# Mutating a minibinder against a tetratricopeptide repeat protein

Target, a tetratricopeptide repeat protein: MQGMTERLETMLAKGTDNMLLRFSLGKAYAEQDCFGDAERHLRVALEFDPDYSVAWKWLGKACLGQGDKAGARAAWESGLEAARARGDQQVVKELQVFMKRLDKEAAQEGGAAQEA

Starting binder, 72 residues: SKEKKKLLVDFLKVLVQKINDPEDIEIFMKFLEALAGLKDDEEVKDIIKEARKRYKDNKELMKKLDKLEKAL

Predicted starting complex, target first:
Amino acid sequence: MQGMTERLETMLAKGTDNMLLRFSLGKAYAEQDCFGDAERHLRVALEFDPDYSVAWKWLGKACLGQGDKAGARAAWESGLEAARARGDQQVVKELQVFMKRLDKEAAQEGGAAQEA
Amino acid sequence: SKEKKKLLVDFLKVLVQKINDPEDIEIFMKFLEALAGLKDDEEVKDIIKEARKRYKDNKELMKKLDKLEKAL
């Protein structure tokens, strides 16, 4: 059992439901490779605050962890827009790296045979 | 409520042991600030003491804790 996710779920069940709680759940689930639960909570966090670019970052990670490359790209594109609007240059740089990696992987899968 | 405060305190006692990245600092500080808003200064001070012990070399966190403790 992970102490953080269980405690956060209990807080949610007892009526605390806000962006911070949902983001914390999503990040904790993603760190445990529980990507479906991570995605679910991160999408709720973004309903509370669609401009929280860090939540978009983690949503894309959760999508990618489930093999959903289209979902990951969509999340990171939205995160990039939000991060730029807020001047959050740390997250801008991170999202640019993630999207470059995704493009590189797509090129390897679609155009170049697995030569290695 | 007393139940919600207890849940928050118990969560913060776990969270303080798992601060690894800047996003963890933000999460920790926002939950700690929420507890401070519930006027349980003794529990807030205990959690701050543990955070200082564990993360004394983390200047960003120490600065945020100084600011919060000054406001108590």

All structures and outcomes here are computed predictions, untested by experiment.

## 1. What do E3S and D10L do to the starting binder?

Result: They are predicted to diminish binding sharply, so the starting binder remains the template, the best design so far. In helix 1, E3 forms a salt bridge with target K14, which the short, uncharged serine cannot replace. Position 10 merely goes from grazing target R7 to grazing M11. The lost bridge may contribute, though the mutations are not tested apart.

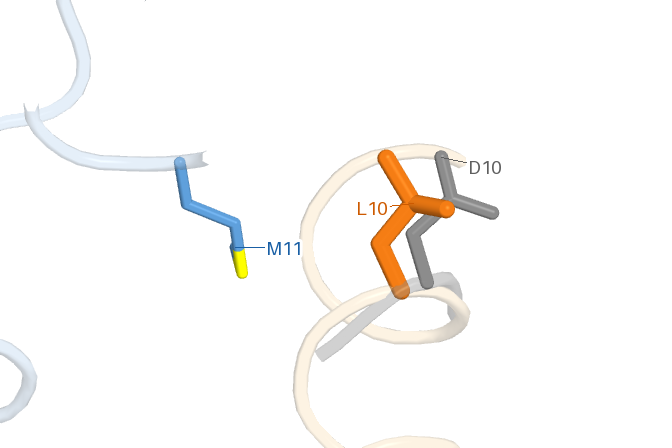
D10L near target M11, with the old binder overlaid on the new pose (old side chain gray, new orange, target blue). Only one of the repeated predictions is pictured each time, with dashes for its possible hydrogen bonds; the text goes by what most predictions agree on, which may be fewer bonds.

## 2. How does a candidate with K18E and F31R fare?

Result: It is far less likely to bind, by the model, which cannot place it reliably. In the template, loop residue K18 rests against target M4, and F31 in helix 2 against target M11, L20 and L21. Arginine would bring a charge into that oily patch, a plausible cost alongside the charge reversal at 18.

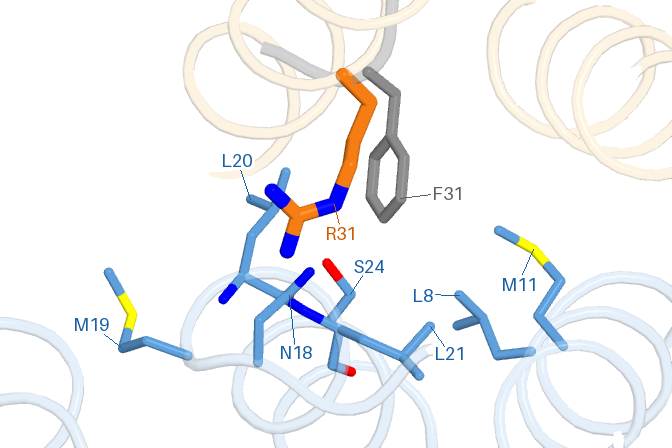
F31R overlaid on the earlier pose, amid target L8, M11 and N18 through L21, plus S24.

## 3. What follows from L7I and F11R?

Result: The pair is expected to hurt binding badly, and no dependable pose emerges. Along helix 1, the template's L7 lies against target T10, M11 and K14, while F11 nestles among target M4, R7, L8 and M11. Arginine probably suits this largely hydrophobic site poorly and may be repelled by target R7.

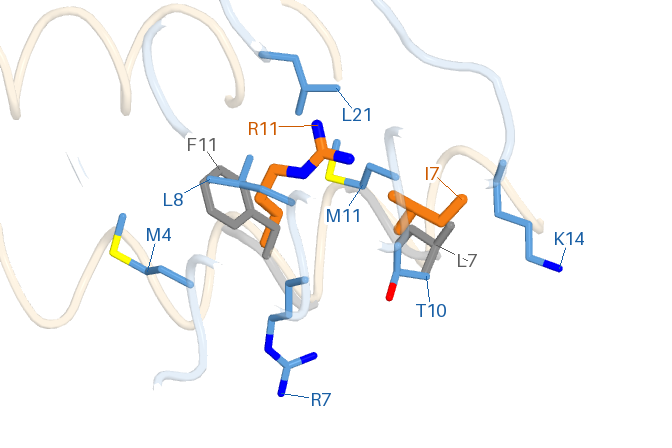
F11R and L7I on the earlier pose, near target M4, R7, L8, T10, M11 and K14.

## 4. What if helix 2 takes K30M and F31M?

Result: Predicted binding is about the same, and the template stays. The binder adopts a different pose: position 30 leaves target L20 for M4 and S24, while position 31 keeps target L20 and L21 and trades M11 for S24. Flexible, hydrophobic methionines seem able to find an alternative fit.

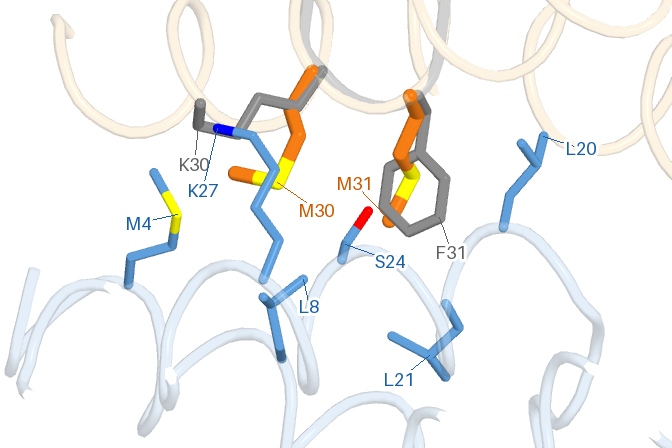
K30M and F31M near target M4, L20, L21 and S24, with the old binder overlaid on the new pose.

## 5. How do L15R and K56P change the prediction?

Result: They are predicted to boost binding, and this candidate becomes the template. R15 in helix 1 touches target M4 as leucine did, plausibly through its hydrocarbon stem. Loop position 56 has no lasting target contact before or after. Binder D21 now also leans on target K27, and binder E23 is no longer close to the like-charged target E94. Neither mutation can be credited alone.

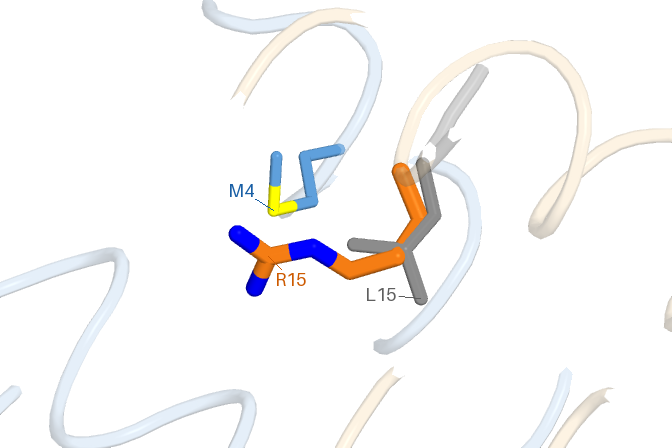
L15R beside target M4.

## 6. What comes of L8W and R15W?

Result: A large drop in binding is predicted. In helix 1, W8 presses on target M11, which leucine only brushed, and W15 adds target S24 to its M4 contact. Yet binder E3 loses its packing against target K14, and binder D10 and F11 lose theirs against target R7. The bulky rings may unseat the helix.

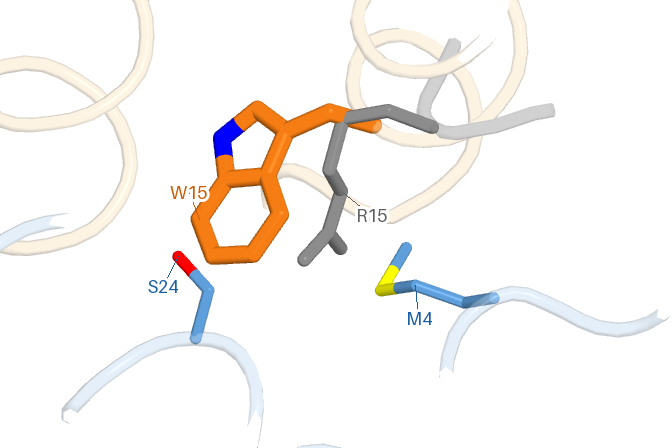
R15W with target M4 and S24.

## 7. Where do L7A and F31P lead?

Result: The model finds this candidate about as likely to bind, and the template is kept. Alanine gives up L7's hold on target T10, M11 and K14, and P31 retains only target L20. As the pose shifts, binder E3 loses its salt bridge, but binder F11 reaches target L20 and L21 and binder V14 reaches target L8. This repacking may offset the losses.

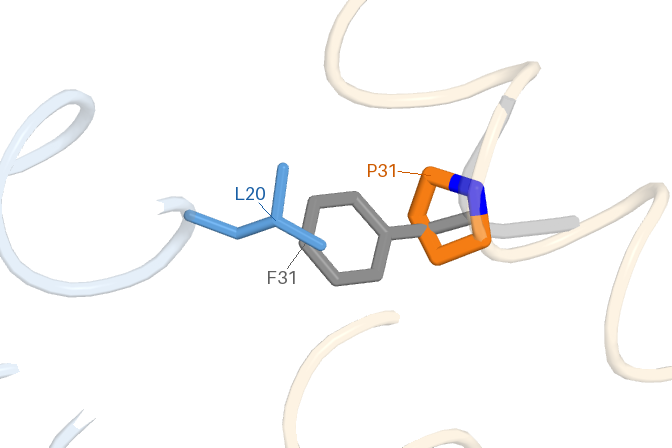
F31P by target L20, with the old binder overlaid on the new pose.

## 8. What is the effect of D21A and E23D?

Result: Binding is expected to suffer greatly. Alanine removes loop residue D21's salt bridge with target K27. In helix 2, D23 preserves the salt bridge to target K57 and the hydrogen bond to W58, but the shorter side chain no longer lies against target F23 and V54. Both charge and reach may matter here.

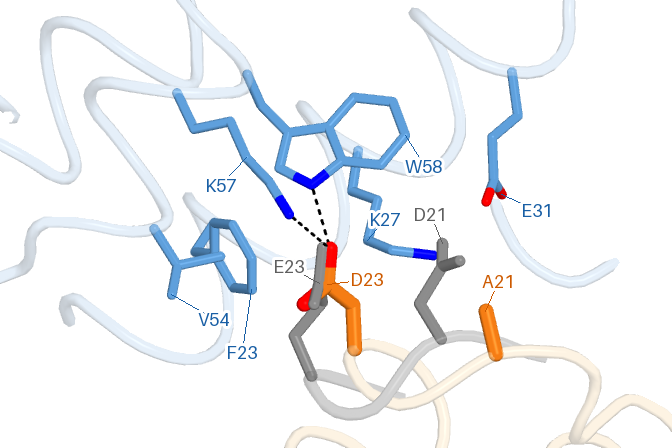
D21A and E23D among target F23, K27, E31, V54, K57 and W58.

## 9. What happens with F11N and F31L?

Result: By the model, binding becomes much less likely, and the binder's placement is uncertain. Small, polar asparagine would leave F11's site around target M4, L8 and M11 underfilled. Leucine keeps position 31 hydrophobic for target L20 and L21, making F11N the likelier culprit, though that is unproven.

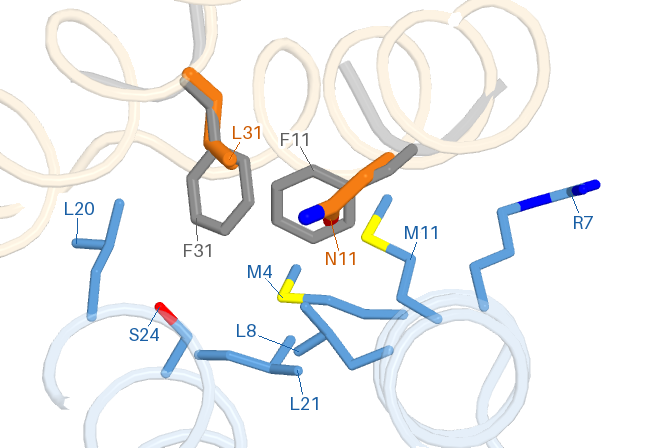
F11N and F31L on the earlier pose, near target M4, L8, M11, L20 and L21.

## 10. How does the binder respond to K18Q and F31H?

Result: Predicted binding falls steeply. Neutral Q18 still touches target M4 but lacks the salt bridge that the template's K18 makes with target E31. The more polar H31 keeps target L20 and lets go of L21. The pose shifts too, breaking binder E3's bridge to target K14; a new hydrogen bond from binder R15 to target S24 apparently cannot compensate.

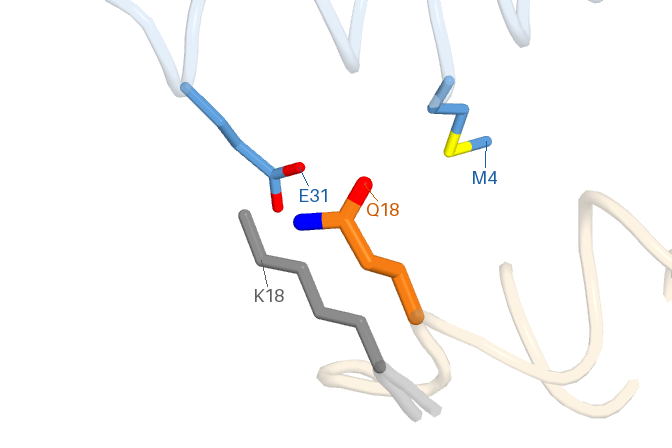
K18Q with target M4 and E31.

## 11. What do F11H and E26Q bring?

Result: They are expected to hurt binding severely, and the model settles on no clear pose. Histidine keeps a ring at 11, but a smaller, more polar one, probably ill suited to target M4, L8 and M11. In helix 2, E26 hydrogen-bonds to target Y52; glutamine could in principle do likewise, but lacks the charge.

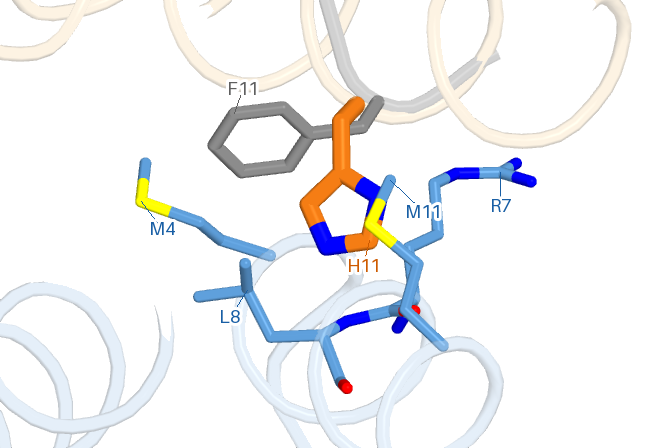
F11H on the earlier pose, among target M4, R7, L8 and M11.

## 12. What if E23L and E26L are combined?

Result: The candidate is far less likely to bind, by the model, and lacks a trustworthy pose. Leucine cannot reproduce E23's salt bridge with target K57 or hydrogen bond with W58, nor E26's hydrogen bond with target Y52. Losing these polar links together may leave helix 2 poorly anchored.

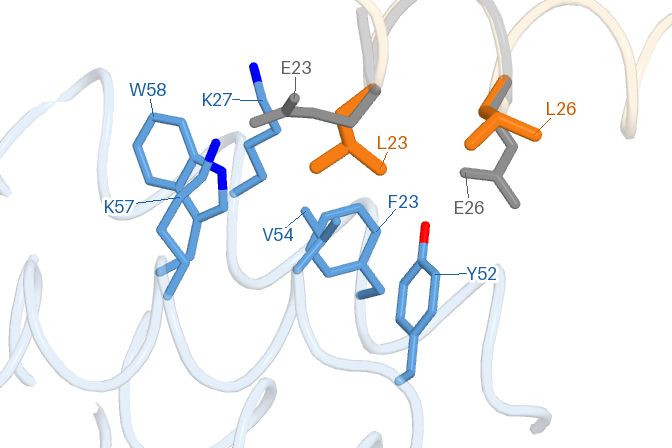
E23L and E26L on the earlier pose, near target F23, K27, Y52, V54, K57 and W58.

## 13. How do E26M and K30M compare with the template?

Result: Little change in binding is predicted, so the template stands. M26 gives up the hydrogen bond to target Y52 but lies against both Y52 and target F23, while M30 touches target L20 as lysine did. Binder E23 also loses its hydrogen bond to target W58. Packing can apparently stand in for polar bonding at position 26.

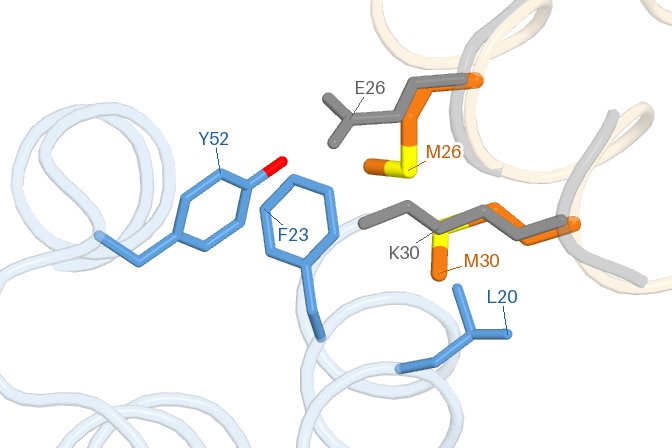
E26M and K30M with target L20, F23 and Y52.

## 14. What follows from R15P and K30R?

Result: These mutations are predicted to diminish binding greatly. R30 maintains the contact with target L20, but P15 loses target M4, as does binder K18. Proline lacks the backbone hydrogen that helices rely on, so it may distort helix 1 and the adjoining loop.

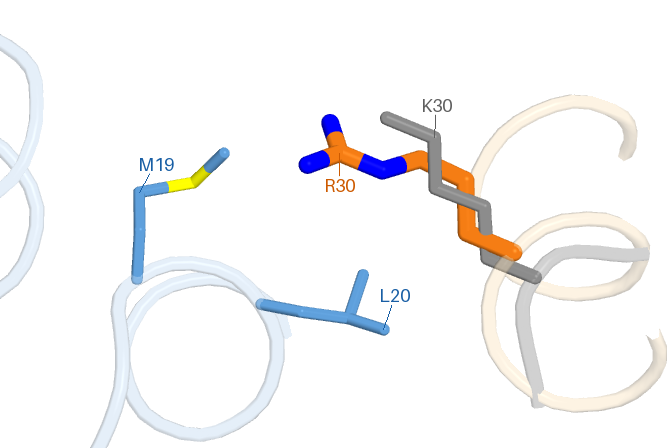
K30R beside target M19 and L20.

## 15. What happens with L7K and R15L?

Result: A heavy loss of binding is expected. The pose shifts, with K7 only skimming target M11, G15 and T16, and L15 skimming target M4 and S24. Binder E3's salt bridge disappears. Position 15 simply regains its starting residue, while the new lysine may be repelled by target K14, against which L7 lay.

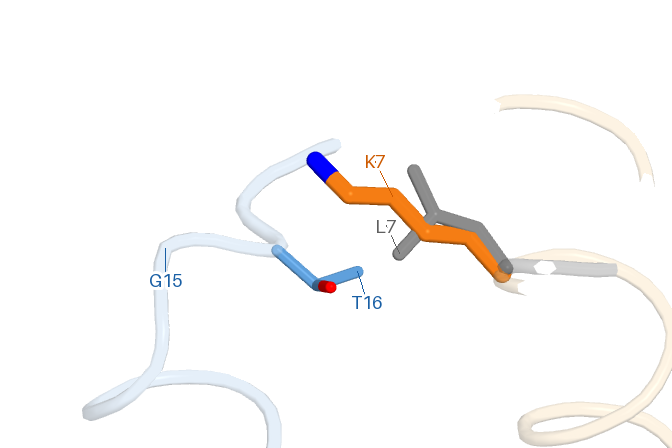
L7K near target G15 and T16, with the old binder overlaid on the new pose.

## 16. How does a candidate with E3D and L7V fare?

Result: The model makes it much less likely to bind. The shorter D3 loses target K14, and V7 leaves target T10, M11 and K14 for T16. In the shifted pose, binder F11 slides from target M4 and R7 toward L21 and S24. Shortening alone is an incomplete explanation, since candidate 7 tolerates alanine at 7 and loses the same salt bridge.

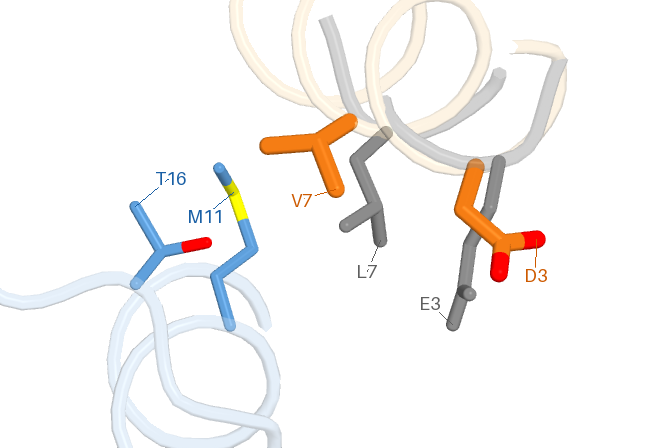
E3D and L7V, with target M11 and T16 and the old binder overlaid on the new pose.

## 17. What comes of F11Y and E26Y?

Result: The pair is expected to help binding, and the candidate becomes the template. Y11 keeps phenylalanine's contacts with target M4, R7, L8 and M11. Y26 rests against target Y52 without glutamate's hydrogen bond. Binder D10 gains a backbone hydrogen bond with target R7, and binder F31 reaches target L8, though binder E23 loses its bond to target W58. Large rings plausibly suit both sites, but their separate contributions are unknown.

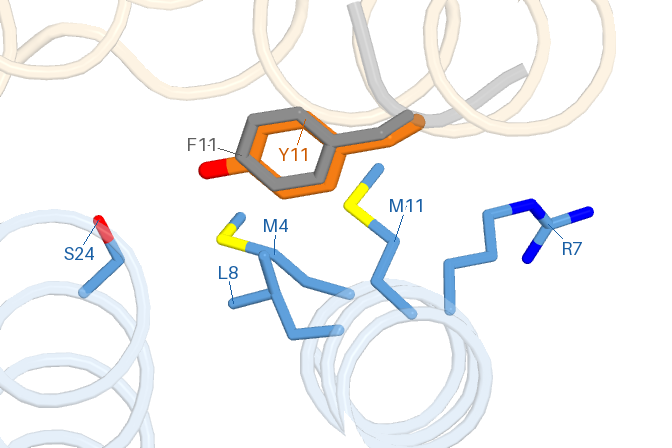
F11Y among target M4, R7, L8, M11 and S24.

## 18. What is the effect of E3I and D24E?

Result: They are predicted to diminish binding, so the template is retained. Isoleucine forfeits E3's salt bridge with target K14. In helix 2, E24 pairs with target K27 and sits near the like-charged E31, just as aspartate did, but binder D21 loses its own bridge to K27. The longer acid may compete for that lysine.

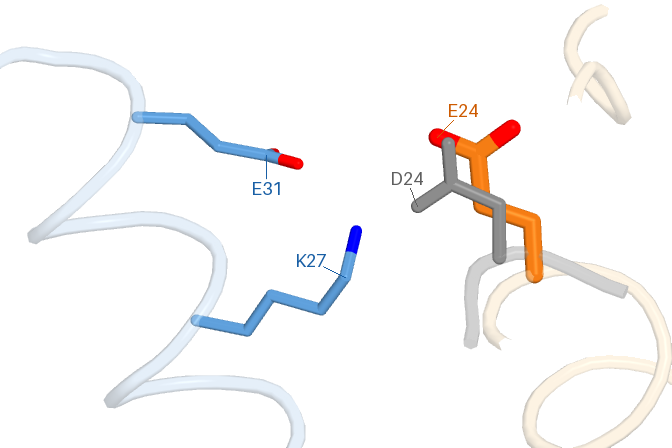
D24E with target K27 and E31.

## What does this target want from a binder?

The best design overall is candidate 17, carrying L15R, K56P, F11Y and E26Y: SKEKKKLLVDYLKVRVQKINDPEDIYIFMKFLEALAGLKDDEEVKDIIKEARKRYPDNKELMKKLDKLEKAL

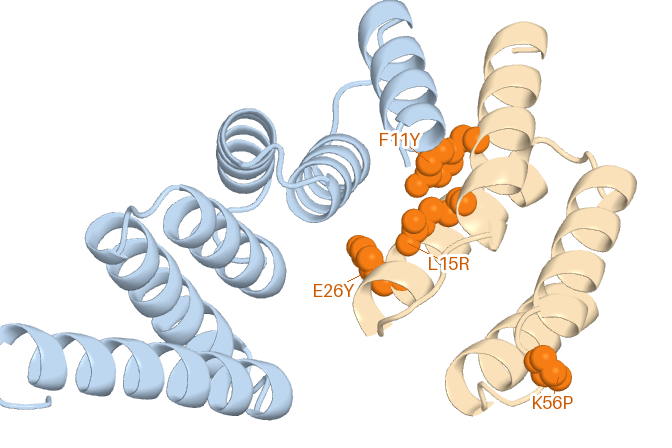
The final complex, with the target pale blue, the binder pale orange and side chains changed from the start as orange spheres.

The predictions favor a large aromatic residue, phenylalanine or tyrosine, at binder position 11, set among target M4, R7, L8 and M11. Binder L7, V14, I27 and F31 extend the hydrophobic face, although 7 and 31 accept some substitutions with a changed pose. Tyrosine at 26 suits target Y52, and arginine at 15 suits target M4, each judged only alongside another mutation.

Around this core, the model prefers complementary charges: binder E3 for target K14, binder K18 for target E31, binder D21 and D24 for target K27, and binder E23 for target K57.

The predictions argue against arginine, asparagine or histidine at 11, arginine or histidine at 31, lysine at 7, proline at 15, paired tryptophans at 8 and 15, and shortening or neutralizing the acids at 3, 21 and 23. Because every candidate carries paired mutations, these preferences remain inferences.